# Designing a minibinder for a DUF1795 protein

The target is a DUF1795 domain-containing protein from Eubacteriales.

Target sequence: MEELKKIIIANQIEVSIPTYFEVVDKQLNVENTIREKIVENAYFKITDEDVELNFILMDEEFKSQDMAEIIQNLYNIFSRLVPGFTKIEVLRSKINGIEAAAIQYKSNALTYDLYNMYVIYNSPGKKFAVNAHCKYDESEKWQSIFFEIAESVKII

Starting binder sequence: MEEKLKRIRKLLERLVETDDREEIHDIIVELATFGLTLKEIIFLAIVVGEEMIKEEKEKEKNQ

Structure prediction before any mutation:
Amino acid sequence: MEELKKIIIANQIEVSIPTYFEVVDKQLNVENTIREKIVENAYFKITDEDVELNFILMDEEFKSQDMAEIIQNLYNIFSRLVPGFTKIEVLRSKINGIEAAAIQYKSNALTYDLYNMYVIYNSPGKKFAVNAHCKYDESEKWQSIFFEIAESVKII
Amino acid sequence: MEEKLKRIRKLLERLVETDDREEIHDIIVELATFGLTLKEIIFLAIVVGEEMIKEEKEKEKNQ
């Protein structure tokens, strides 16, 4: 059993992640109008394993009836911009009462492939996203861990 | 600083719309010269793309 720690994002979102994830002190280089929409971001990694886990909360909402449109826009962006993009699966569910979609895909790094999971949470007034990757060869292990992290997300 | 951010926004808007592979590559290269990583570029494209969809819906309502 992995030891977990709770991360509180903007006093609004609680998520549980394994304790071996280390915080990264990082700020996005973005236009001010986009930066003003970001309530909080949090970046984590596991040193020397190319495992990343990122959280972004924005003060902007999705239209709830537009989840399919949100997924399609993400797919259009990923398929055009992600090197070696290969769609694995899109899963929709409710996570702790929050409408959510998990987009899983393979991508190319320089000498190996990556497994990616991008999870969107549609909550009134807020956009929340979890963006995770690991080496593709290790995806069987990390997929379950990333799903557990995504399933721990709740509004507080 | 403001000029740089305006250029970044213009590039992102074009990136979302173009199907030209060479143009996509050139835009990504230029965005990288501003210190943006590919993950940051993808995130920004998602945000800008959603804004453009929202604007398109507003135009359709007003027709």
């Amino acid at each position: 059993m992995e030891e977990l720690k709770k991360i509180i994002i903007a006093n609004q979102i609680e998520v549980s992640i394994p304790t071996y994830f280390e915080v990264v002190d990082k700020q996005l280089n973005v236009e001010n109008t986009i930066r003003e929409k970001i309530v909080e971001n949090a970046y984590f990694k596991i040193t020397d394993e190319d495992v990343e886990l990122n959280f972004i909360l924005m003060d902007e909402e999705f239209k709830s009836q537009d989840m399919a449109e949100i997924i399609q826009n993400l797919y259009n962006i990923f398929s055009r911009l992600v090197p070696g993009f290969t769609k694995i699966e899109v899963l929709r569910s409710k996570i702790n009462g929050i409408e959510a979609a998990a987009i899983q895909y393979k991508s190319n790094a320089l000498t190996y492939d990556l497994y990616n999971m991008y999870v969107i949470y549609n909550s009134p007034g807020k956009k929340f996203a979890v963006n995770a990757h690991c080496k593709y060869d290790e995806s069987e292990k990390w997929q379950s861990i990333f799903f557990e992290i995504a399933e721990s997300v709740k509004i507080i | 600083m403001e000029e740089k951010l305006k250029r970044i926004r213009k590039l992102l808007e074009r990136l979302v719309e173009t199907d030209d592979r060479e143009e996509i590559h050139d835009i990504i290269v230029e965005l990288a010269t501003f210190g943006l990583t590919l993950k940051e570029i993808i995130f920004l494209a998602i945000v800008v793309g959603e804004e453009m969809i929202k604007e398109e819906k507003e135009k359709e309502k007003n027709q």

All structures and outcomes here are computed predictions rather than measurements, and real binding may differ.

## Helix 1 and the start of helix 3

What does E17Q do in the binder's first helix? The candidate scores below the starting design. Glutamate and glutamine both only graze the target's Arg80, so local contacts explain little. Farther away, binder Arg9 loses its salt bridge to target Glu31.

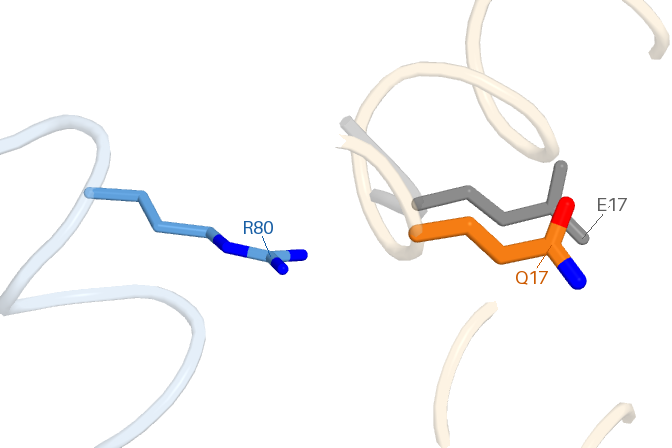
E17Q beside target Arg80, with the old side chain gray, the new one orange and target residues blue. These views use one predicted model apiece and draw its polar contacts as dashes; only those that persist from model to model count as bonds in the text.

How does K39Q fare in helix 3? It is predicted to bind worse. Binder Lys39 forms a salt bridge with target Glu52 and a hydrogen bond with His133. Glutamine keeps that hydrogen bond and adds one to target Asn131, but neutral bonds apparently cannot replace the charge pair.

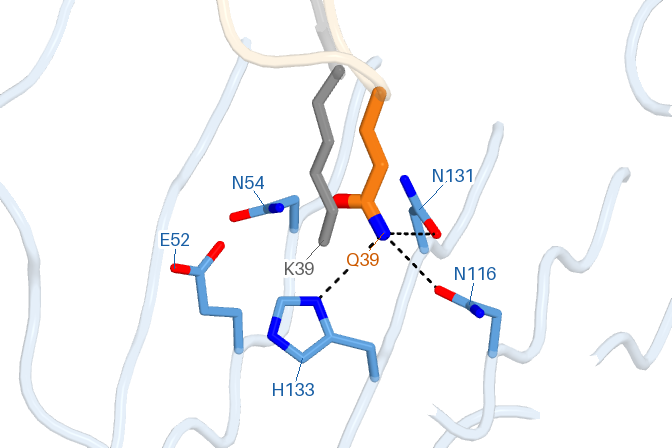
K39Q among target Glu52, Asn131 and His133.

What happens with I42M, a turn along the helix? The modelled interaction gets weaker. Binder Ile42 rests against target Phe78 and Leu81, whereas methionine keeps Phe78 and trades Leu81 for Val82 and Tyr118. The binder also shifts, and helix 1 loses contacts with target Glu31.

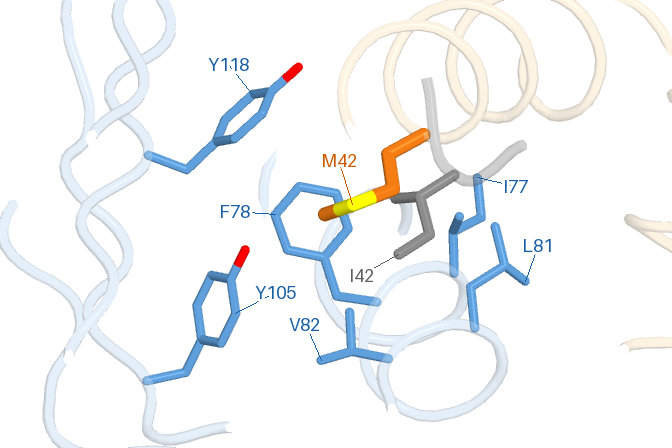
I42M with target Phe78, Leu81, Val82 and Tyr118.

What if L5V and K39A shorten two side chains together? The pair is predicted to be damaging. Valine gives up leucine's contact with target Glu31, alanine loses the bonds to target Glu52 and His133, and the pose moves. This fits a need for positive charge at binder position 39, although either substitution could contribute.

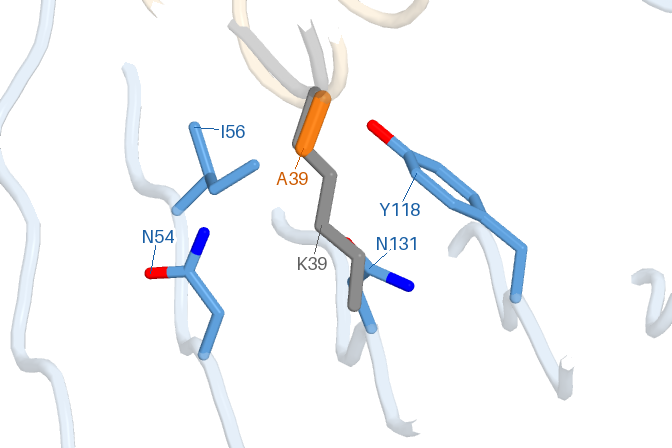
K39A near target Tyr118 and Asn131, with the old binder laid onto the new pose.

How does helix 1 respond to V16P? This candidate scores below the start, which remains the working design. The backbone of binder Val16 hydrogen-bonds to target Arg80, while proline makes only a glancing contact. Its rigid ring may disturb the backbone geometry that the bond requires.

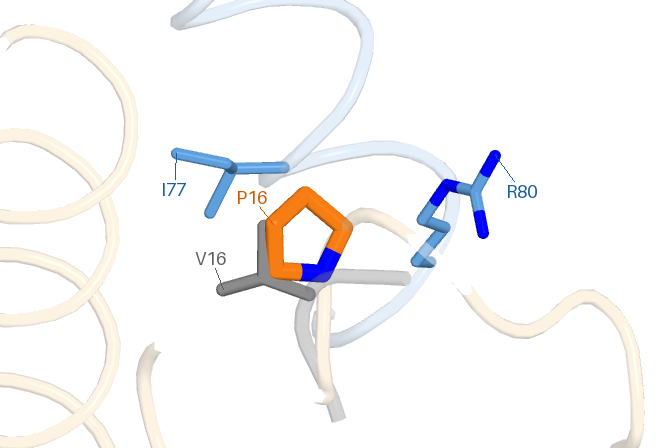
V16P next to target Ile77 and Arg80.

## Near the binder's termini

What comes of K57Y, late in helix 3? Predicted binding gets worse. Binder Lys57 forms a salt bridge with target Glu69, and tyrosine finds no lasting partner. A flexible, positive side chain seems to suit this acidic edge better than an aromatic ring.

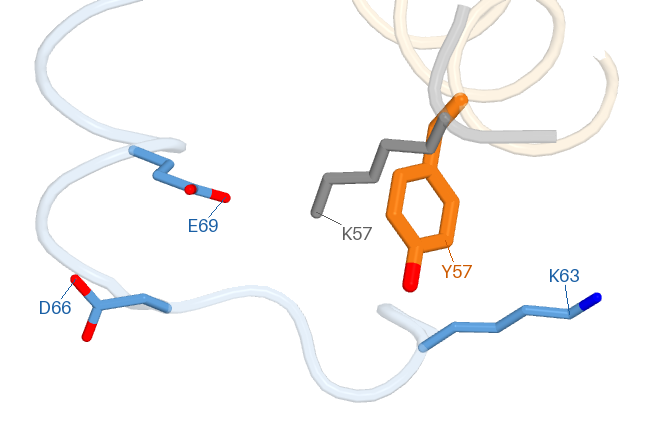
K57Y with target Lys63, Asp66 and Glu69.

And L5Q combined with E17Q? The modelled interaction gets stronger, and both substitutions enter the working design. Where binder Leu5 leaned against target Glu31, glutamine hydrogen-bonds to target Asn32. Since E17Q alone was unfavorable, L5Q probably supplies the gain by matching a polar side chain to a polar surface.

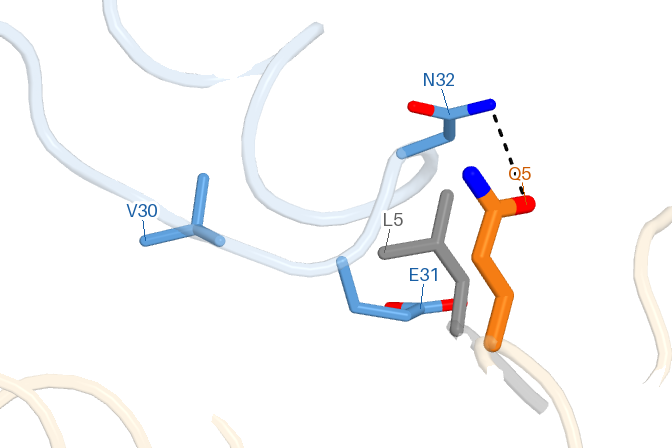
L5Q beside target Val30, Glu31 and Asn32.

## Facing the target's Glu69 to Leu81 helix

What does L15F do in helix 1? It is predicted to bind far worse. Like leucine, phenylalanine touches target Leu81 and holds Arg80 through a backbone hydrogen bond, and it now lies against Arg80 too. The ring may be too bulky here, but the contacts do not explain so large a drop.

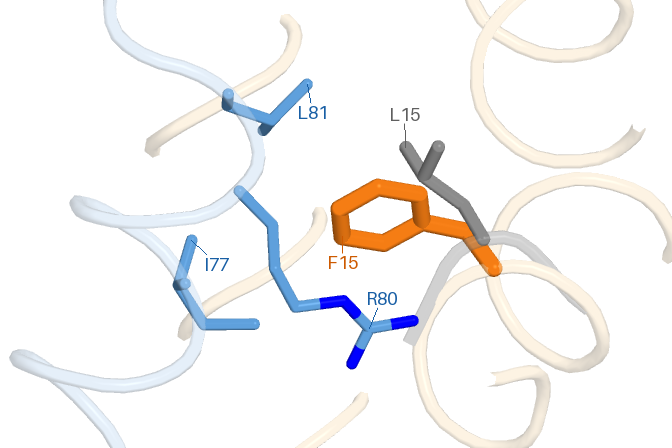
L15F against target Ile77, Arg80 and Leu81.

How about I53M in helix 3? The candidate scores above the working design and replaces it. Binder Ile53 touches target Asn73, while methionine reaches Glu69 as well. Its longer, unbranched chain plausibly follows the target helix across neighboring turns.

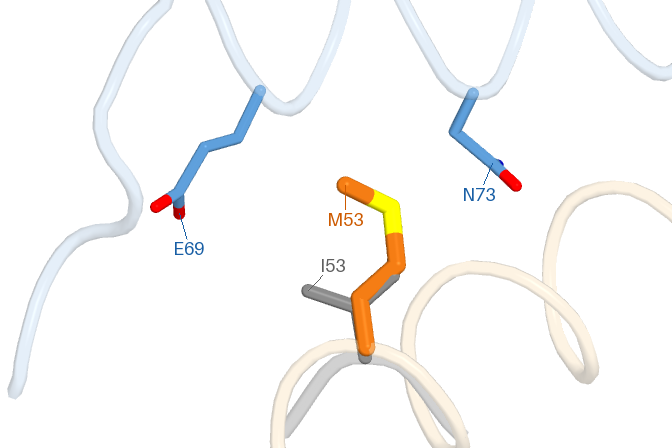
I53M alongside target Glu69 and Asn73.

## The loop and the interface's flanks

What changes with L36T, in the loop before helix 3? The substitution is predicted to be tolerated, scoring about the same, and is not carried forward. Leucine's packing against target Asn29 becomes a hydrogen bond from threonine, apparently an even trade.

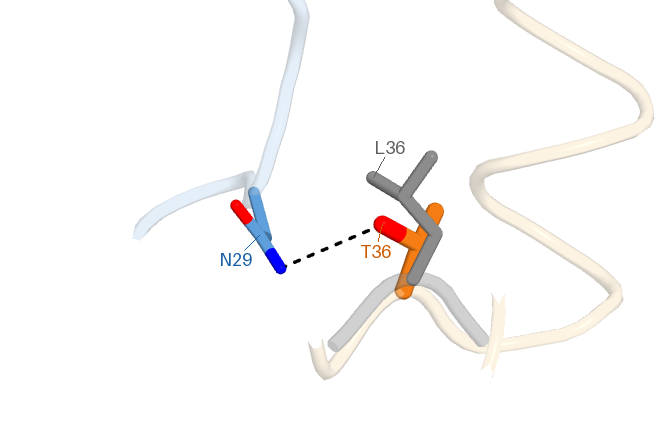
L36T next to target Asn29.

What follows from G49T and E51H together in helix 3? The modelled interaction gets much weaker. Glycine barely reaches target Asn73, whereas threonine meets Ile77, and histidine gives up glutamate's salt bridge to target Lys37. Crowding, the lost charge pair or both could be responsible.

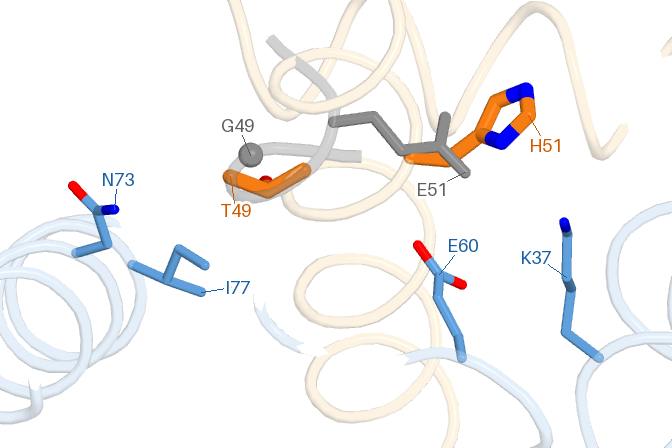
G49T and E51H with target Lys37, Glu60, Asn73 and Ile77.

What about reversing that charge with E51K alone? It scores below the working design. The salt bridge to target Lys37 disappears, and the new lysine makes no steady contact with the target. Both replacements of binder Glu51 thus suggest that an acid belongs opposite this positive charge.

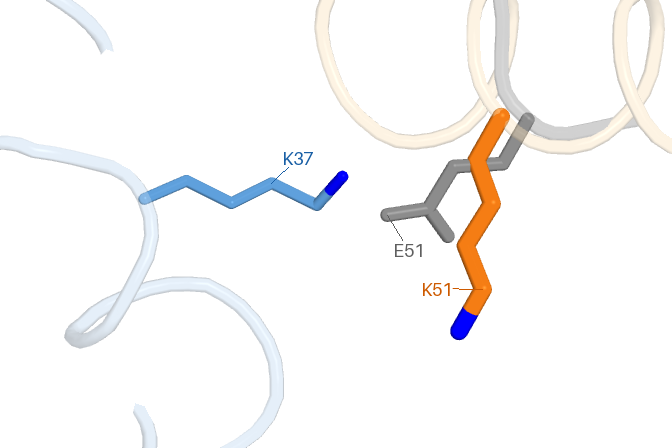
E51K near target Lys37.

Back in helix 1, how does L15S fare? It is predicted to be damaging. Serine only brushes target Arg80 and Leu81, and binder positions 15 and 16 both lose their backbone hydrogen bonds to Arg80. With phenylalanine also disfavored, a medium-sized hydrophobic side chain seems to fit best.

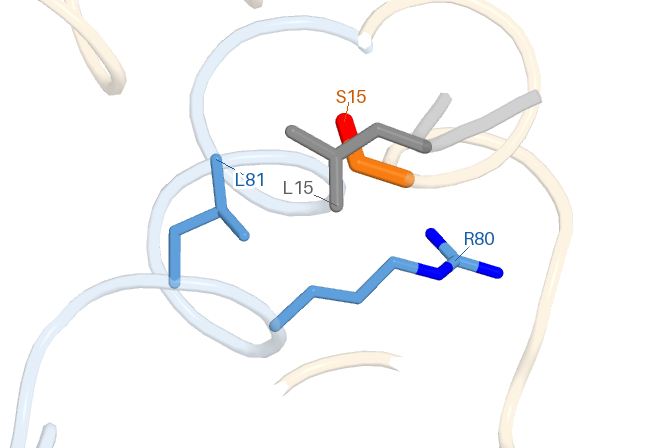
L15S beside target Arg80 and Leu81.

What happens when G35E in the loop accompanies M53L? The candidate scores far below the working design. Binder Gly35 has a backbone hydrogen bond to target Asn29 that glutamate loses, and leucine keeps target Asn73 but no longer reaches Glu69. The loop may need glycine's flexibility, though the two effects cannot be separated.

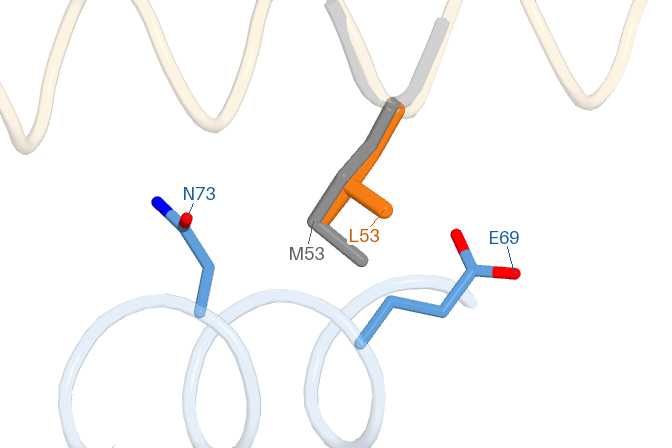
M53L with target Glu69 and Asn73.

## Along the face of helix 3

How do L38I and A45R work together? Predicted binding is much worse. Isoleucine preserves leucine's contact with target Pro83. Arginine keeps alanine's contact with target Ile77 and extends to Leu81, but brings its positive charge close to target Arg80. Repulsion is a plausible cause, although neither substitution is tested alone.

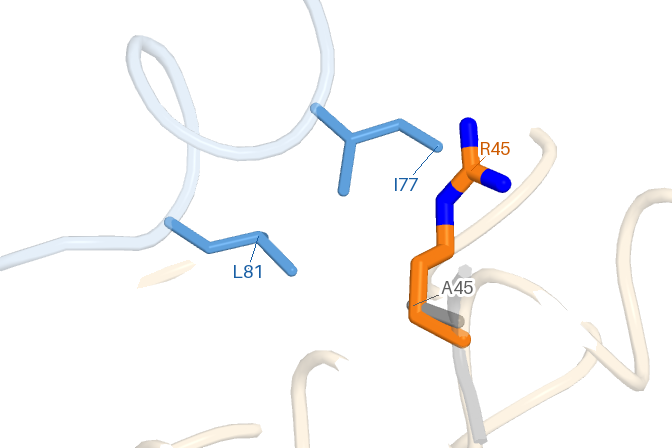
A45R against target Ile77 and Leu81.

What does the hydrophobic swap E50L bring? The modelled interaction weakens. Binder Glu50 forms a salt bridge with target Lys127, despite lying near the like-charged Glu60. Leucine instead meets target Phe62 and Ile70, while binder Lys54 loses its salt bridge to Glu60. The charged network seems worth more than the new packing.

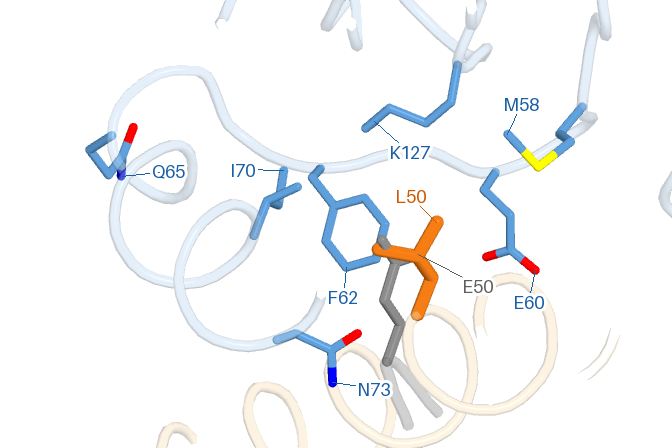
E50L among target Glu60, Phe62, Ile70 and Lys127.

What if L44A trims a side chain? This is predicted to be advantageous, and it joins the working design. Binder Leu44 sits against target Val30 and Ile34, whereas alanine scarcely reaches Ile34. The lost contacts do not explain the gain, but alanine favors helices and might relieve crowding.

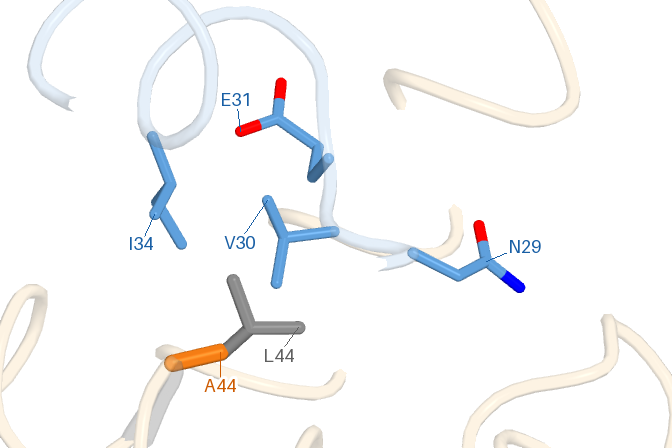
L44A near target Val30 and Ile34.

How does K39R compare? It scores about level with the working design, so lysine stays. Arginine keeps the salt bridge to target Glu52 and hydrogen-bonds to Tyr43 in place of His133, though it approaches the target's positive Lys26. Set beside the glutamine and alanine candidates, this suggests that charge is what matters here.

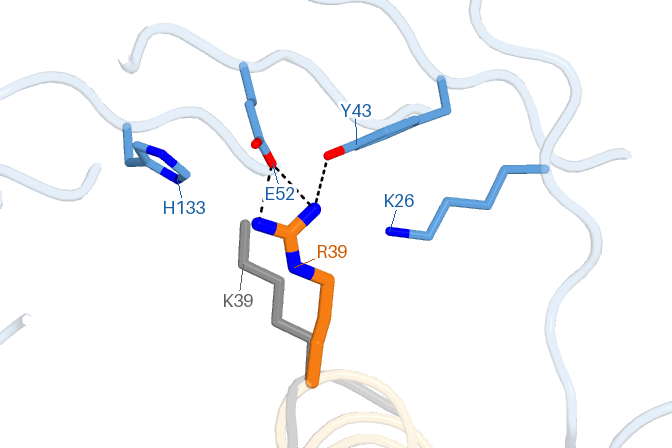
K39R with target Lys26, Tyr43, Glu52 and His133.

What does I42M do in the current working design? It is again predicted to bind worse. This time methionine keeps isoleucine's contacts with target Phe78, Leu81 and Val82, but binder Ile46 loses Phe78 and binder Leu15 loses its bond to target Arg80. Isoleucine's compact shape may help its neighbors settle.

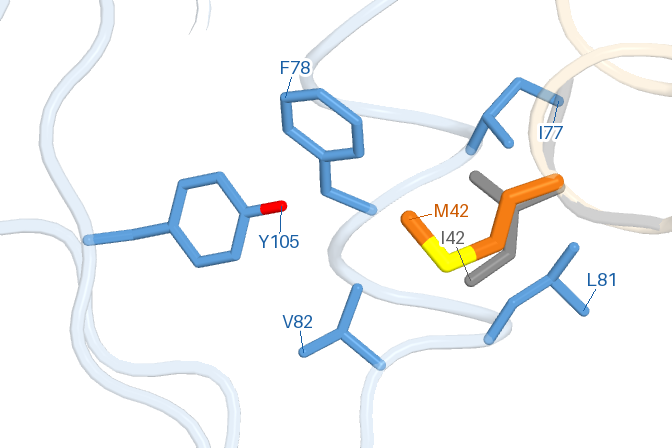
I42M among target Ile77, Phe78, Leu81 and Val82.

## The whole interface

The best design carries L5Q, E17Q, L44A and I53M. It scores far above the start, and its interface is predicted with confidence.

Final binder sequence: MEEKQKRIRKLLERLVQTDDREEIHDIIVELATFGLTLKEIIFAAIVVGEEMMKEEKEKEKNQ

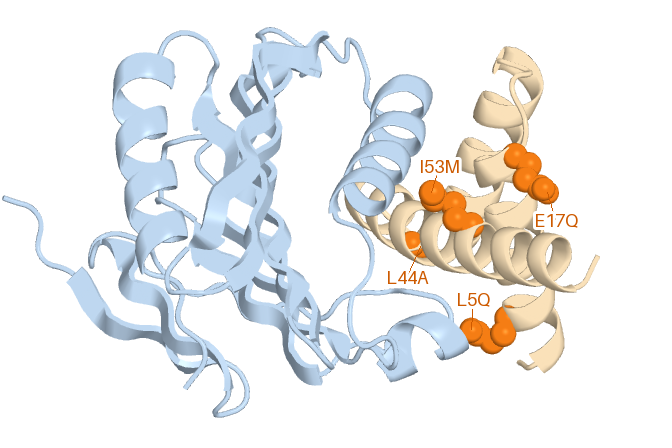
The final complex, with the target pale blue, the binder pale orange and side chains that differ from the start as orange spheres.

The predictions favor a helix with a hydrophobic center and matched charges around it. Binder Ile42, Ala45 and Ile46 cover the target patch around Ile77, Phe78 and Leu81, while binder Phe43 and Val47 meet the patch around target Ile34, Ile56 and Met58. Around them, the favored binder charges are positive at 39 and 57, facing target Glu52 and Glu69, and negative at 50 and 51, facing target Lys127 and Lys37.

Elsewhere on the binder, the predictions prefer polar glutamine at 5, medium-sized leucine at 15, small alanine at 44 and long, flexible methionine at 53, with backbone hydrogen bonds to target Arg80 and Asn29 intact. They disfavor removing the paired charges, proline at 16, methionine at 42, and phenylalanine or serine at 15. Enlarging binder Gly35, Ala45 or Gly49 also looks risky, although that evidence comes only from paired substitutions.